User: How can a binder satisfy a surface where greasy and charged side chains lie close together? The site in question is made largely of strands, on a DUF961 domain-containing protein from Eubacteriales, and the binder is a nanobody.

Target sequence, possibly one domain of the protein: MSKLVGFRRFTSKKNGKDYCVAEVVTPFNQRELNAGAVGSKTEQVFMPENQYDLLKTSDIGKELQFDYELSGGRAYLVNVTVK

Starting nanobody: QVQLVESGGGLVQAGGSLRLSCAASGSISDFFLVGWYRQAPGKQRELVAAIGNNGKGLYGDFVKGRFTISRGNAKNTVYLQMNSLSVEDTAVYYCAALSNLGVMLIFDYWGQGTQVTVSS

The predicted pose of the binder on its target:
Amino acid sequence: MSKLVGFRRFTSKKNGKDYCVAEVVTPFNQRELNAGAVGSKTEQVFMPENQYDLLKTSDIGKELQFDYELSGGRAYLVNVTVK
Amino acid sequence: QVQLVESGGGLVQAGGSLRLSCAASGSISDFFLVGWYRQAPGKQRELVAAIGNNGKGLYGDFVKGRFTISRGNAKNTVYLQMNSLSVEDTAVYYCAALSNLGVMLIFDYWGQGTQVTVSS
């Protein structure tokens, strides 16, 4: 479903924290298609902190799988798997 | 436009059970997560349960095994089986879906809500 097309590390100016972001291509949902979207959208996926070194250049084009947890009444992305 | 429609709410005695249904106008598989929030009078909305494409149910801490989320055979429906209900479970229950990922996982599609009332 979501295919990896790039990734990068950066430090946020707002809070000083390091992040790793995966750039993925994901199909438009039905609302977006009904509004005239064509092709696929890109999404930025903020990687779990313990997975900042997971993605490699050889993973470009592979599908990502996402695992979540619920905590404090909210959902969190806690694991990413490269398929 | 994606629409989420809840059903199955109502009045039930404490200790009883209800099954909520959420029907989507498209495929549930088009979302990263589909789930249920609830809001009791005077309280903040809280995430009750969610399910993704791998079929694994995720639950809020207060659920403690009493509720089960599942996907229907038709792939456009999500169910919430609620057992051992207590007065504290009284709330409006909303179906919600997560269609985008970002820094924060914000459910961006919502149903109109269905009232669940648990009497003592």

Advisor: In general, it has to cover nonpolar surface without burying polar groups that have no partner. Every structure and outcome here is computed, so stronger and weaker describe predicted interfaces and not measured affinities. Numbering runs sequentially along each chain instead of following an antibody scheme.

At the start, the binder's CDR3 loop makes hydrophobic contacts through L101, V103 and L105, and hydrogen bonds through S99 and N100. CDR1, CDR2 and the framework also meet the target. All edits are in the binder, and each variant is compared with the baseline, the best design so far.

User: What does L105Y do in CDR3?

Advisor: The modelled interaction gets weaker. The leucine nestles against target Y68, A75, Y76 and L77, whereas the tyrosine variant has no reliable predicted placement. A larger, rigid ring with a polar tip may not fit that space.

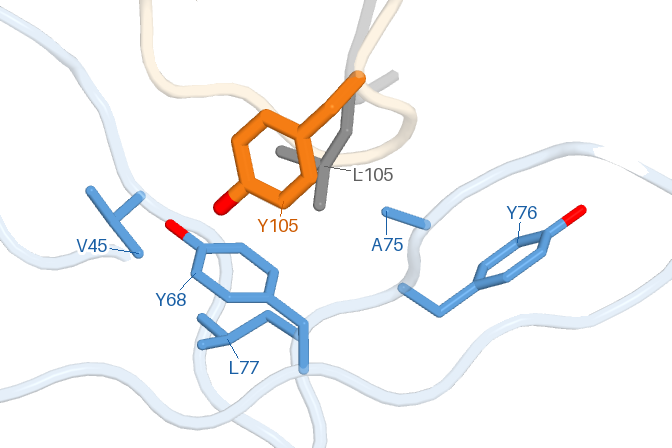
L105Y beside target V45, Y68, A75, Y76 and L77, with the old side chain gray, the new one orange and target residues blue. The close-ups each come from a single predicted structure, whose polar contacts are dashed; the text follows the consensus of the predictions, so the two can differ.

User: And L33V, in CDR1?

Advisor: This also weakens the predicted interaction. Binder L33 rests against target Y68, and with valine the arrangement of the complex is uncertain. Valine is shorter and branches nearer the backbone, so it may fall short of the ring.

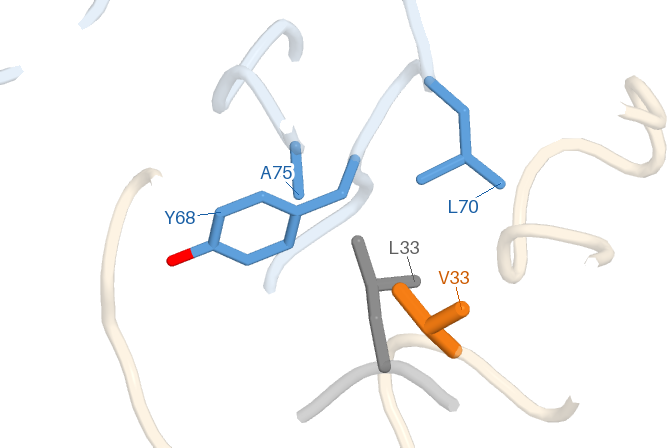
L33V with target Y68, L70 and A75.

User: What about the CDR3 pair S99G/G102L?

Advisor: Together they give a weaker modelled interaction. Binder S99 hydrogen-bonds to target N29, while binder G102 only grazes target Q44 and F46. The variant cannot be placed with confidence. Removing the hydroxyl or adding bulk at the glycine could be responsible, and the pair does not separate the two.

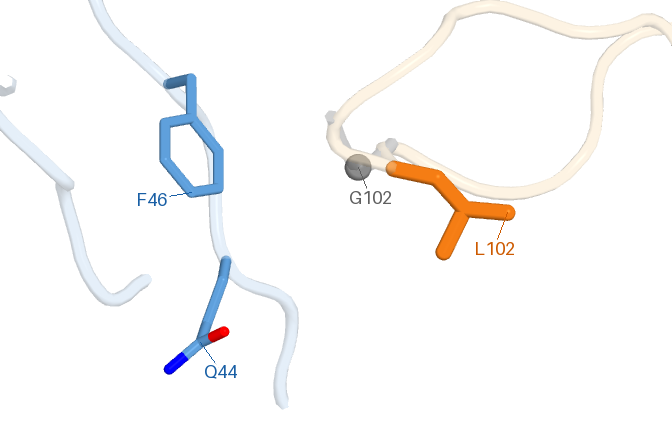
The G102L edit with target Q44 and F46.

User: How does L33F compare?

Advisor: The computed interaction is weaker. Leucine's contact with target Y68 gives way to an unsettled complex. Since valine is smaller and phenylalanine larger, the position seems to depend on leucine's shape as well as its greasiness.

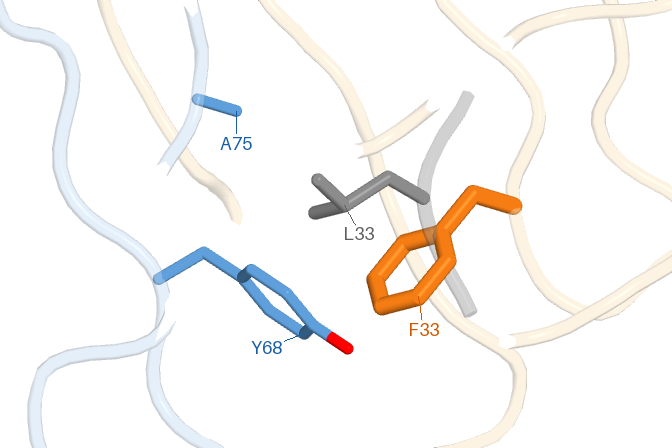
L33F with target Y68 and A75.

User: What happens with S99T?

Advisor: It weakens the modelled interaction. Threonine keeps a hydroxyl, but there is no dependable structure to show whether serine's hydrogen bond to target N29 survives. The added methyl group might turn that hydroxyl away or disturb the loop.

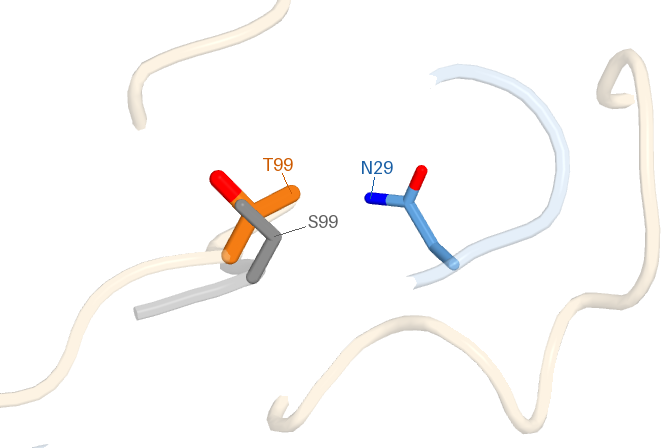
S99T with target N29.

User: And S99N?

Advisor: Again the predicted interaction is weaker, so the starting design remains the baseline. An amide could in principle replace serine's bond to target N29, but the variant finds no convincing fit. Being able to hydrogen-bond is apparently not enough here.

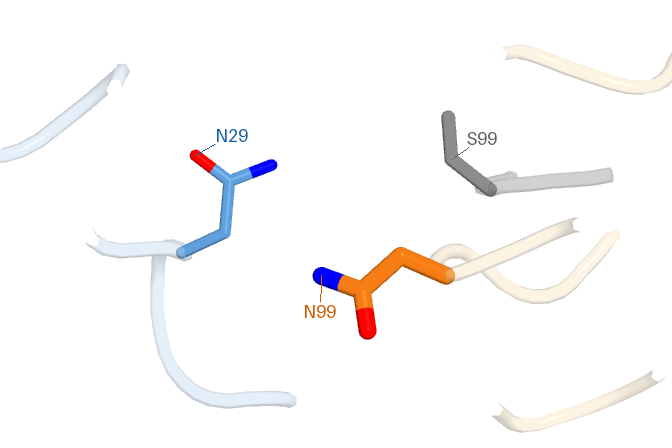
S99N with target N29.

User: What comes of V103E/M104E in CDR3?

Advisor: The modelled interaction gets much stronger, and this variant becomes the baseline. Binder V103 lies against target F46; glutamate keeps that contact and adds a hydrogen bond to target Y19. Binder M104 hardly reaches target R74, whereas E104 forms a salt bridge with it. Elsewhere, binder framework residue L47 gains a backbone-to-backbone hydrogen bond with target G73.

Glutamate plausibly suits this area because its methylene groups can lie on a ring while its carboxylate reaches a polar partner. The pair does not reveal each edit's share of the gain.

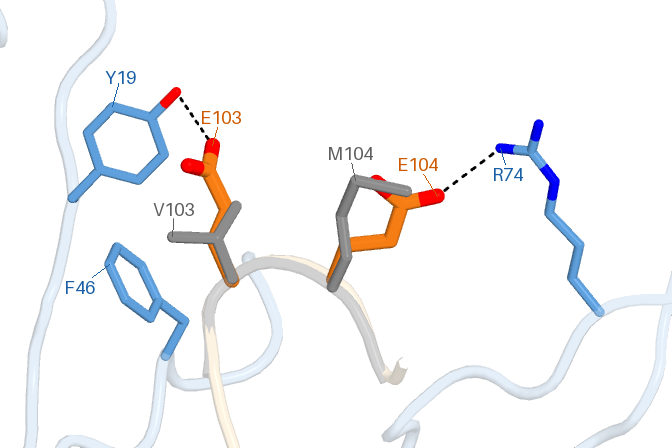
V103E/M104E with target Y19, F46 and R74.

User: With both glutamates carried forward, what does N54G/S99A do?

Advisor: It makes the predicted interaction much weaker. In this baseline, binder N54 in CDR2 just brushes target D67, and binder S99 now only skims target K41 and E43. The variant has no trustworthy placement. Such light contacts do not explain so large a loss, and neither edit can be singled out.

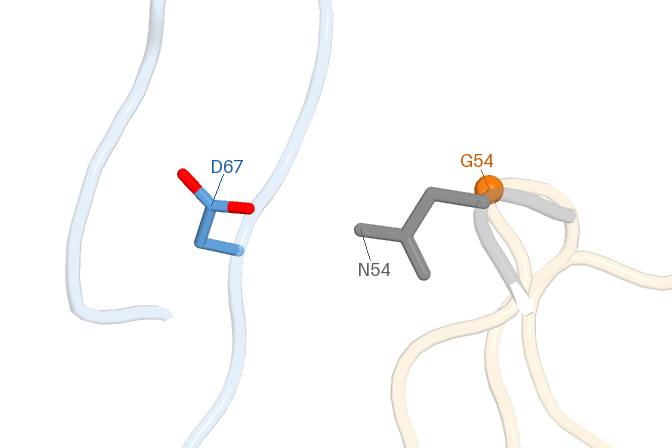
N54G near target D67, with the variant laid onto the earlier design's pose.

User: What about G102H by itself?

Advisor: The modelled interaction weakens sharply. Glycine lightly touches target Q44 and F46, and histidine keeps only the marginal contact with Q44, although binder E104 gains a backbone hydrogen bond to target R74. These small shifts leave the size of the loss unexplained. The loop may need glycine's small size or backbone freedom, which would also fit the earlier pair containing G102L.

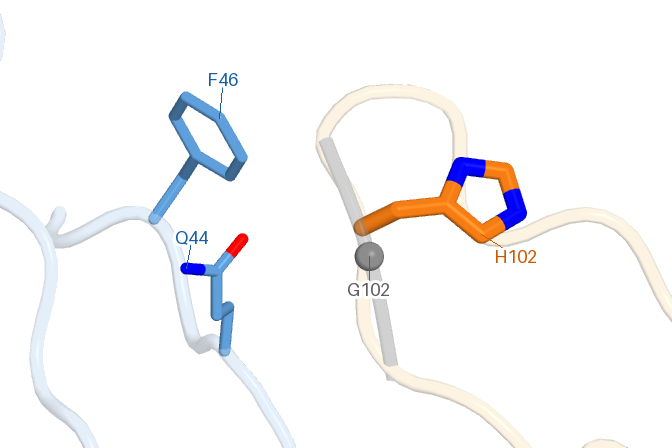
G102H with target Q44 and F46.

User: How does L58I/L105D fare?

Advisor: Its computed interaction is far weaker. Binder L58 in CDR2 covers target Y68 and L70, and binder L105 occupies the patch of target Y68, A75, Y76 and L77. No reliable complex emerges after the edits. Putting aspartate's charge on that largely nonpolar patch is probably costly, but isoleucine's different branching could contribute too.

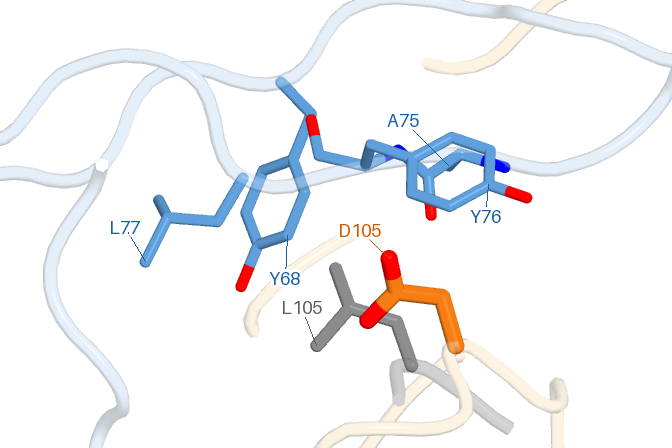
The L105D edit with target Y68, A75, Y76 and L77.

User: What does L33F do on the current baseline?

Advisor: Here the modelled interaction gets much weaker. Leucine still sits against target Y68, and the phenylalanine variant again lacks a credible placement. Seeing the same direction in both backgrounds supports the idea that the ring fits poorly.

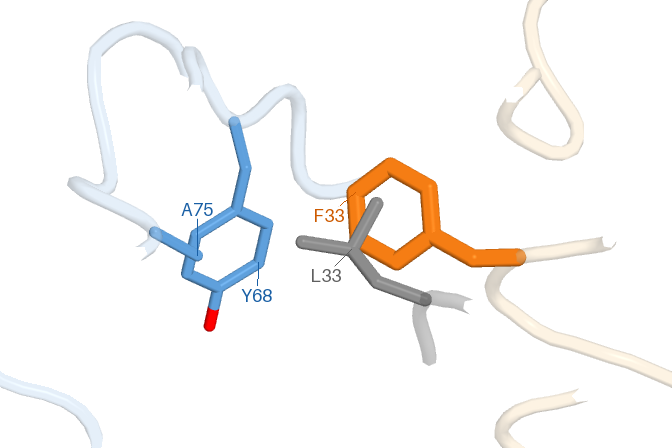
L33F beside target Y68 and A75.

User: And S99R?

Advisor: The predicted interaction gets stronger, and R99 joins the baseline. Where serine scarcely meets target K41 and E43, arginine forms a salt bridge with target E32, hydrogen-bonds to the backbone of target P27, and lies along target N29 and K41. Binder L101 also picks up contact with target E43.

Arginine's positive charge comes close to that of target K41, but the new interactions appear to outweigh the repulsion. Length combined with charge may be what threonine and asparagine lack, though those edits belong to an earlier baseline.

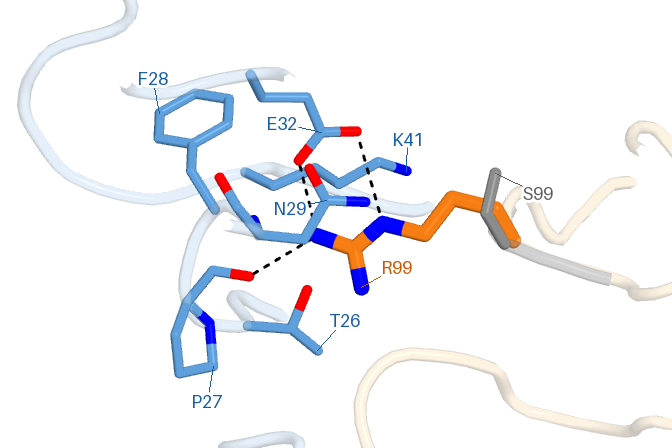
S99R with target P27, N29, E32, K41 and their neighbours.

User: What is the result of L33V/N100Y?

Advisor: A much weaker modelled interaction. The edits replace both the leucine against target Y68 and the CDR3 asparagine that hydrogen-bonds to target K41, leaving the binder's position uncertain. L33V is unfavorable alone in the starting design, so the cost of N100Y, if any, is unknown.

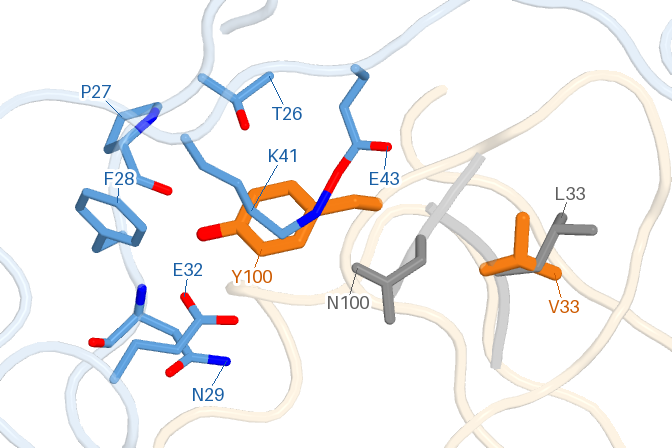
L33V/N100Y laid onto the earlier design's pose, with target residues including N29, E32, K41 and E43.

User: What if the charge is reversed with E104R?

Advisor: The computed interaction becomes much weaker. The edit removes the carboxylate that pairs with target R74, and no well-defined complex is predicted. Losing the salt bridge and bringing positive charges together are the likely causes.

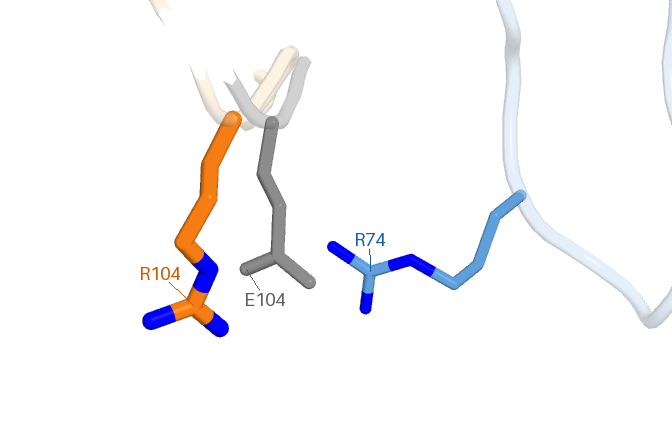
E104R with target R74.

User: How about L105I?

Advisor: That greatly weakens the modelled interaction. Leucine fits against target Y68, A75, Y76 and L77, yet its isomer yields no dependable placement. Size and hydrophobicity hardly change, so the position of the branch probably matters. A need for leucine's shape would also fit the tyrosine and aspartate variants.

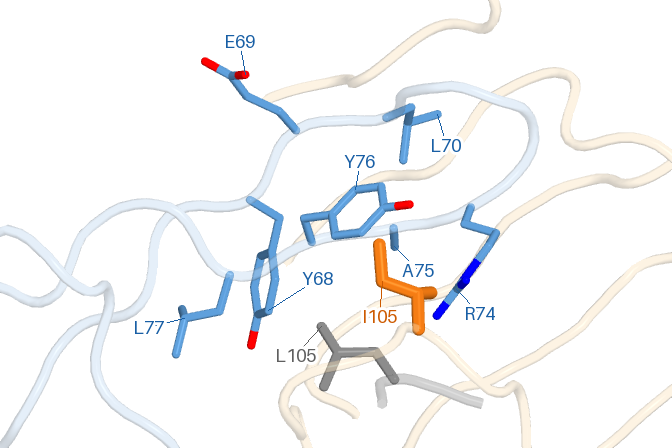
L105I laid onto the earlier design's pose, with target residues including Y68, A75, Y76 and L77.

User: What does N54H do in CDR2?

Advisor: The predicted interaction is far weaker. Asparagine makes only glancing contact with target D67, and the histidine variant cannot be positioned reliably. The contacts do not account for this. Since the pair containing N54G also loses ground, asparagine might help shape the loop.

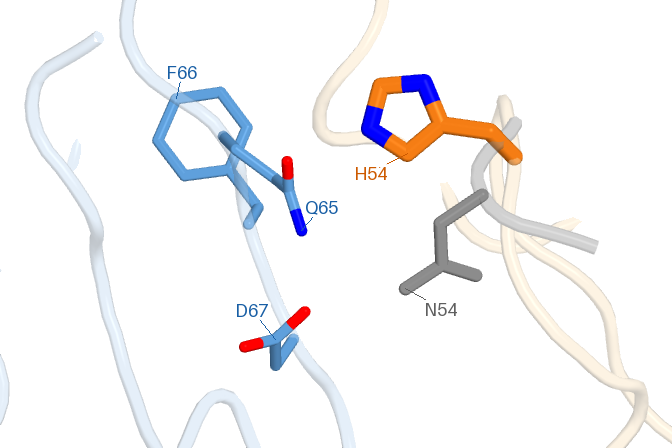
N54H with target Q65, F66 and D67.

User: And F32H in CDR1?

Advisor: This strengthens the modelled interaction, and H32 is carried forward. In the baseline, phenylalanine leans on target E43 and F66. Histidine gives up the F66 contact but stays against E43 and hydrogen-bonds to it. A ring that can donate a hydrogen bond is plausibly a better neighbour for a carboxylate.

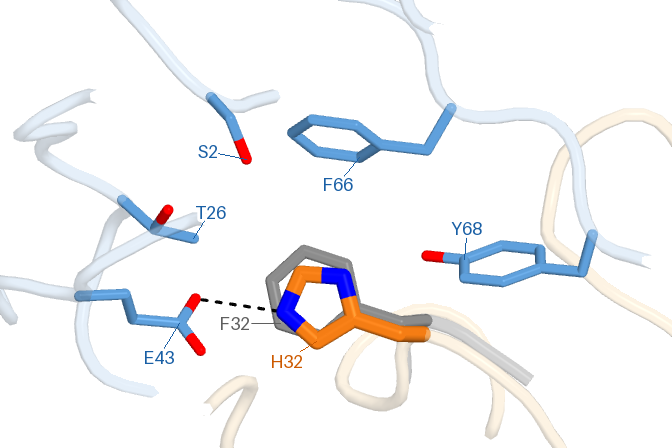
F32H with target S2, T26, E43, F66 and Y68.

User: What happens with F107W in CDR3?

Advisor: The computed interaction gets weaker. Either ring makes only slight contact with target A75. Elsewhere, binder N54 gains a hydrogen bond to target D67, while binder L105 loses contact with target L77. The bigger ring may disturb nearby packing without adding any of its own.

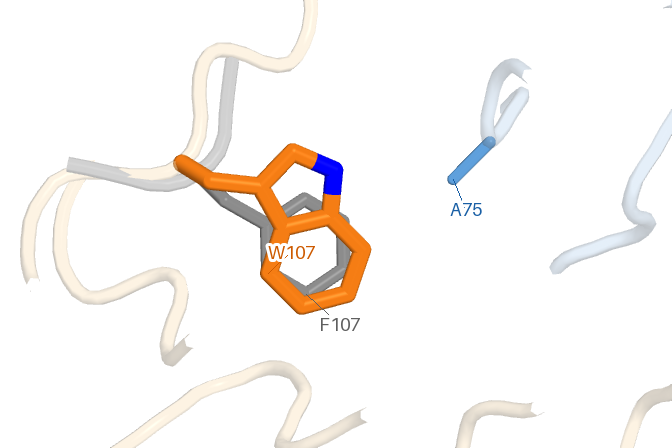
F107W with target A75.

User: What does E104R do now that H32 is present?

Advisor: It weakens the modelled interaction, so E104 stays. This time the variant can be placed, and its arginine sits near target R74, with like charges replacing the salt bridge. That supports a preference for negative charge at this position.

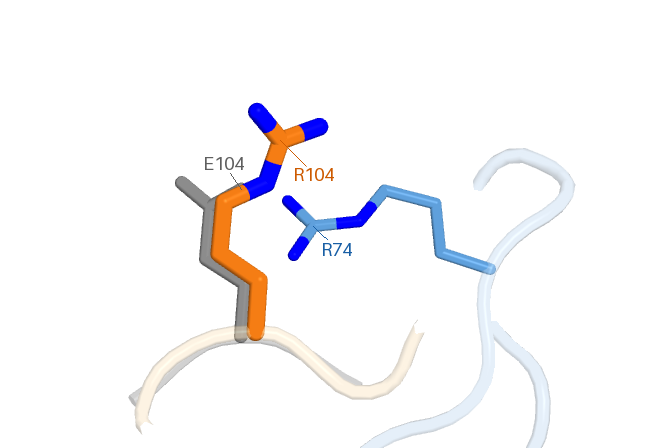
E104R beside target R74.

User: Which design is best overall?

Advisor: The one carrying F32H/S99R/V103E/M104E. Its modelled interaction is much stronger than that of the start and its interface is predicted with confidence, although whether it really binds is unknown.

Final nanobody: QVQLVESGGGLVQAGGSLRLSCAASGSISDFHLVGWYRQAPGKQRELVAAIGNNGKGLYGDFVKGRFTISRGNAKNTVYLQMNSLSVEDTAVYYCAALRNLGEELIFDYWGQGTQVTVSS

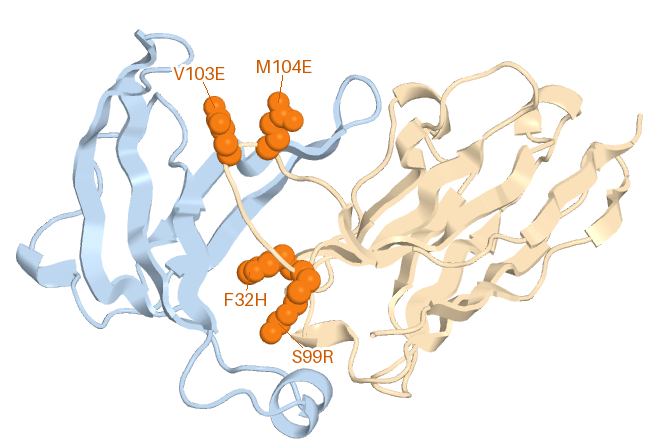
The whole final complex, with the target pale blue, the binder pale orange and side chains that differ from the start as orange spheres.

User: So what does this target want from a binder?

Advisor: The predictions favor closely fitted hydrophobic contacts alongside matched polar ones. Binder leucines 33, 47, 58 and 105 cover the target surface around Y68, L70 and A75, and binder L101 meets target E43 and F66. The case for leucine itself is clearest at 33 and 105, where single edits test it.

Among the binder's polar positions, they favor a hydrogen-bonding ring at 32 for target E43, a long positive side chain at 99 for target E32, and a negative one at 104 for target R74. Binder E103 meets target Y19 and F46, and binder N100 bonds to target K41, though neither is tested alone.

The predictions argue against aromatic or beta-branched replacements at binder 33 and 105, threonine or asparagine at 99, positive charge at 104 and tryptophan at 107. They also favor keeping binder G102 and N54, where histidine is costly even though the original residues make little contact with the target.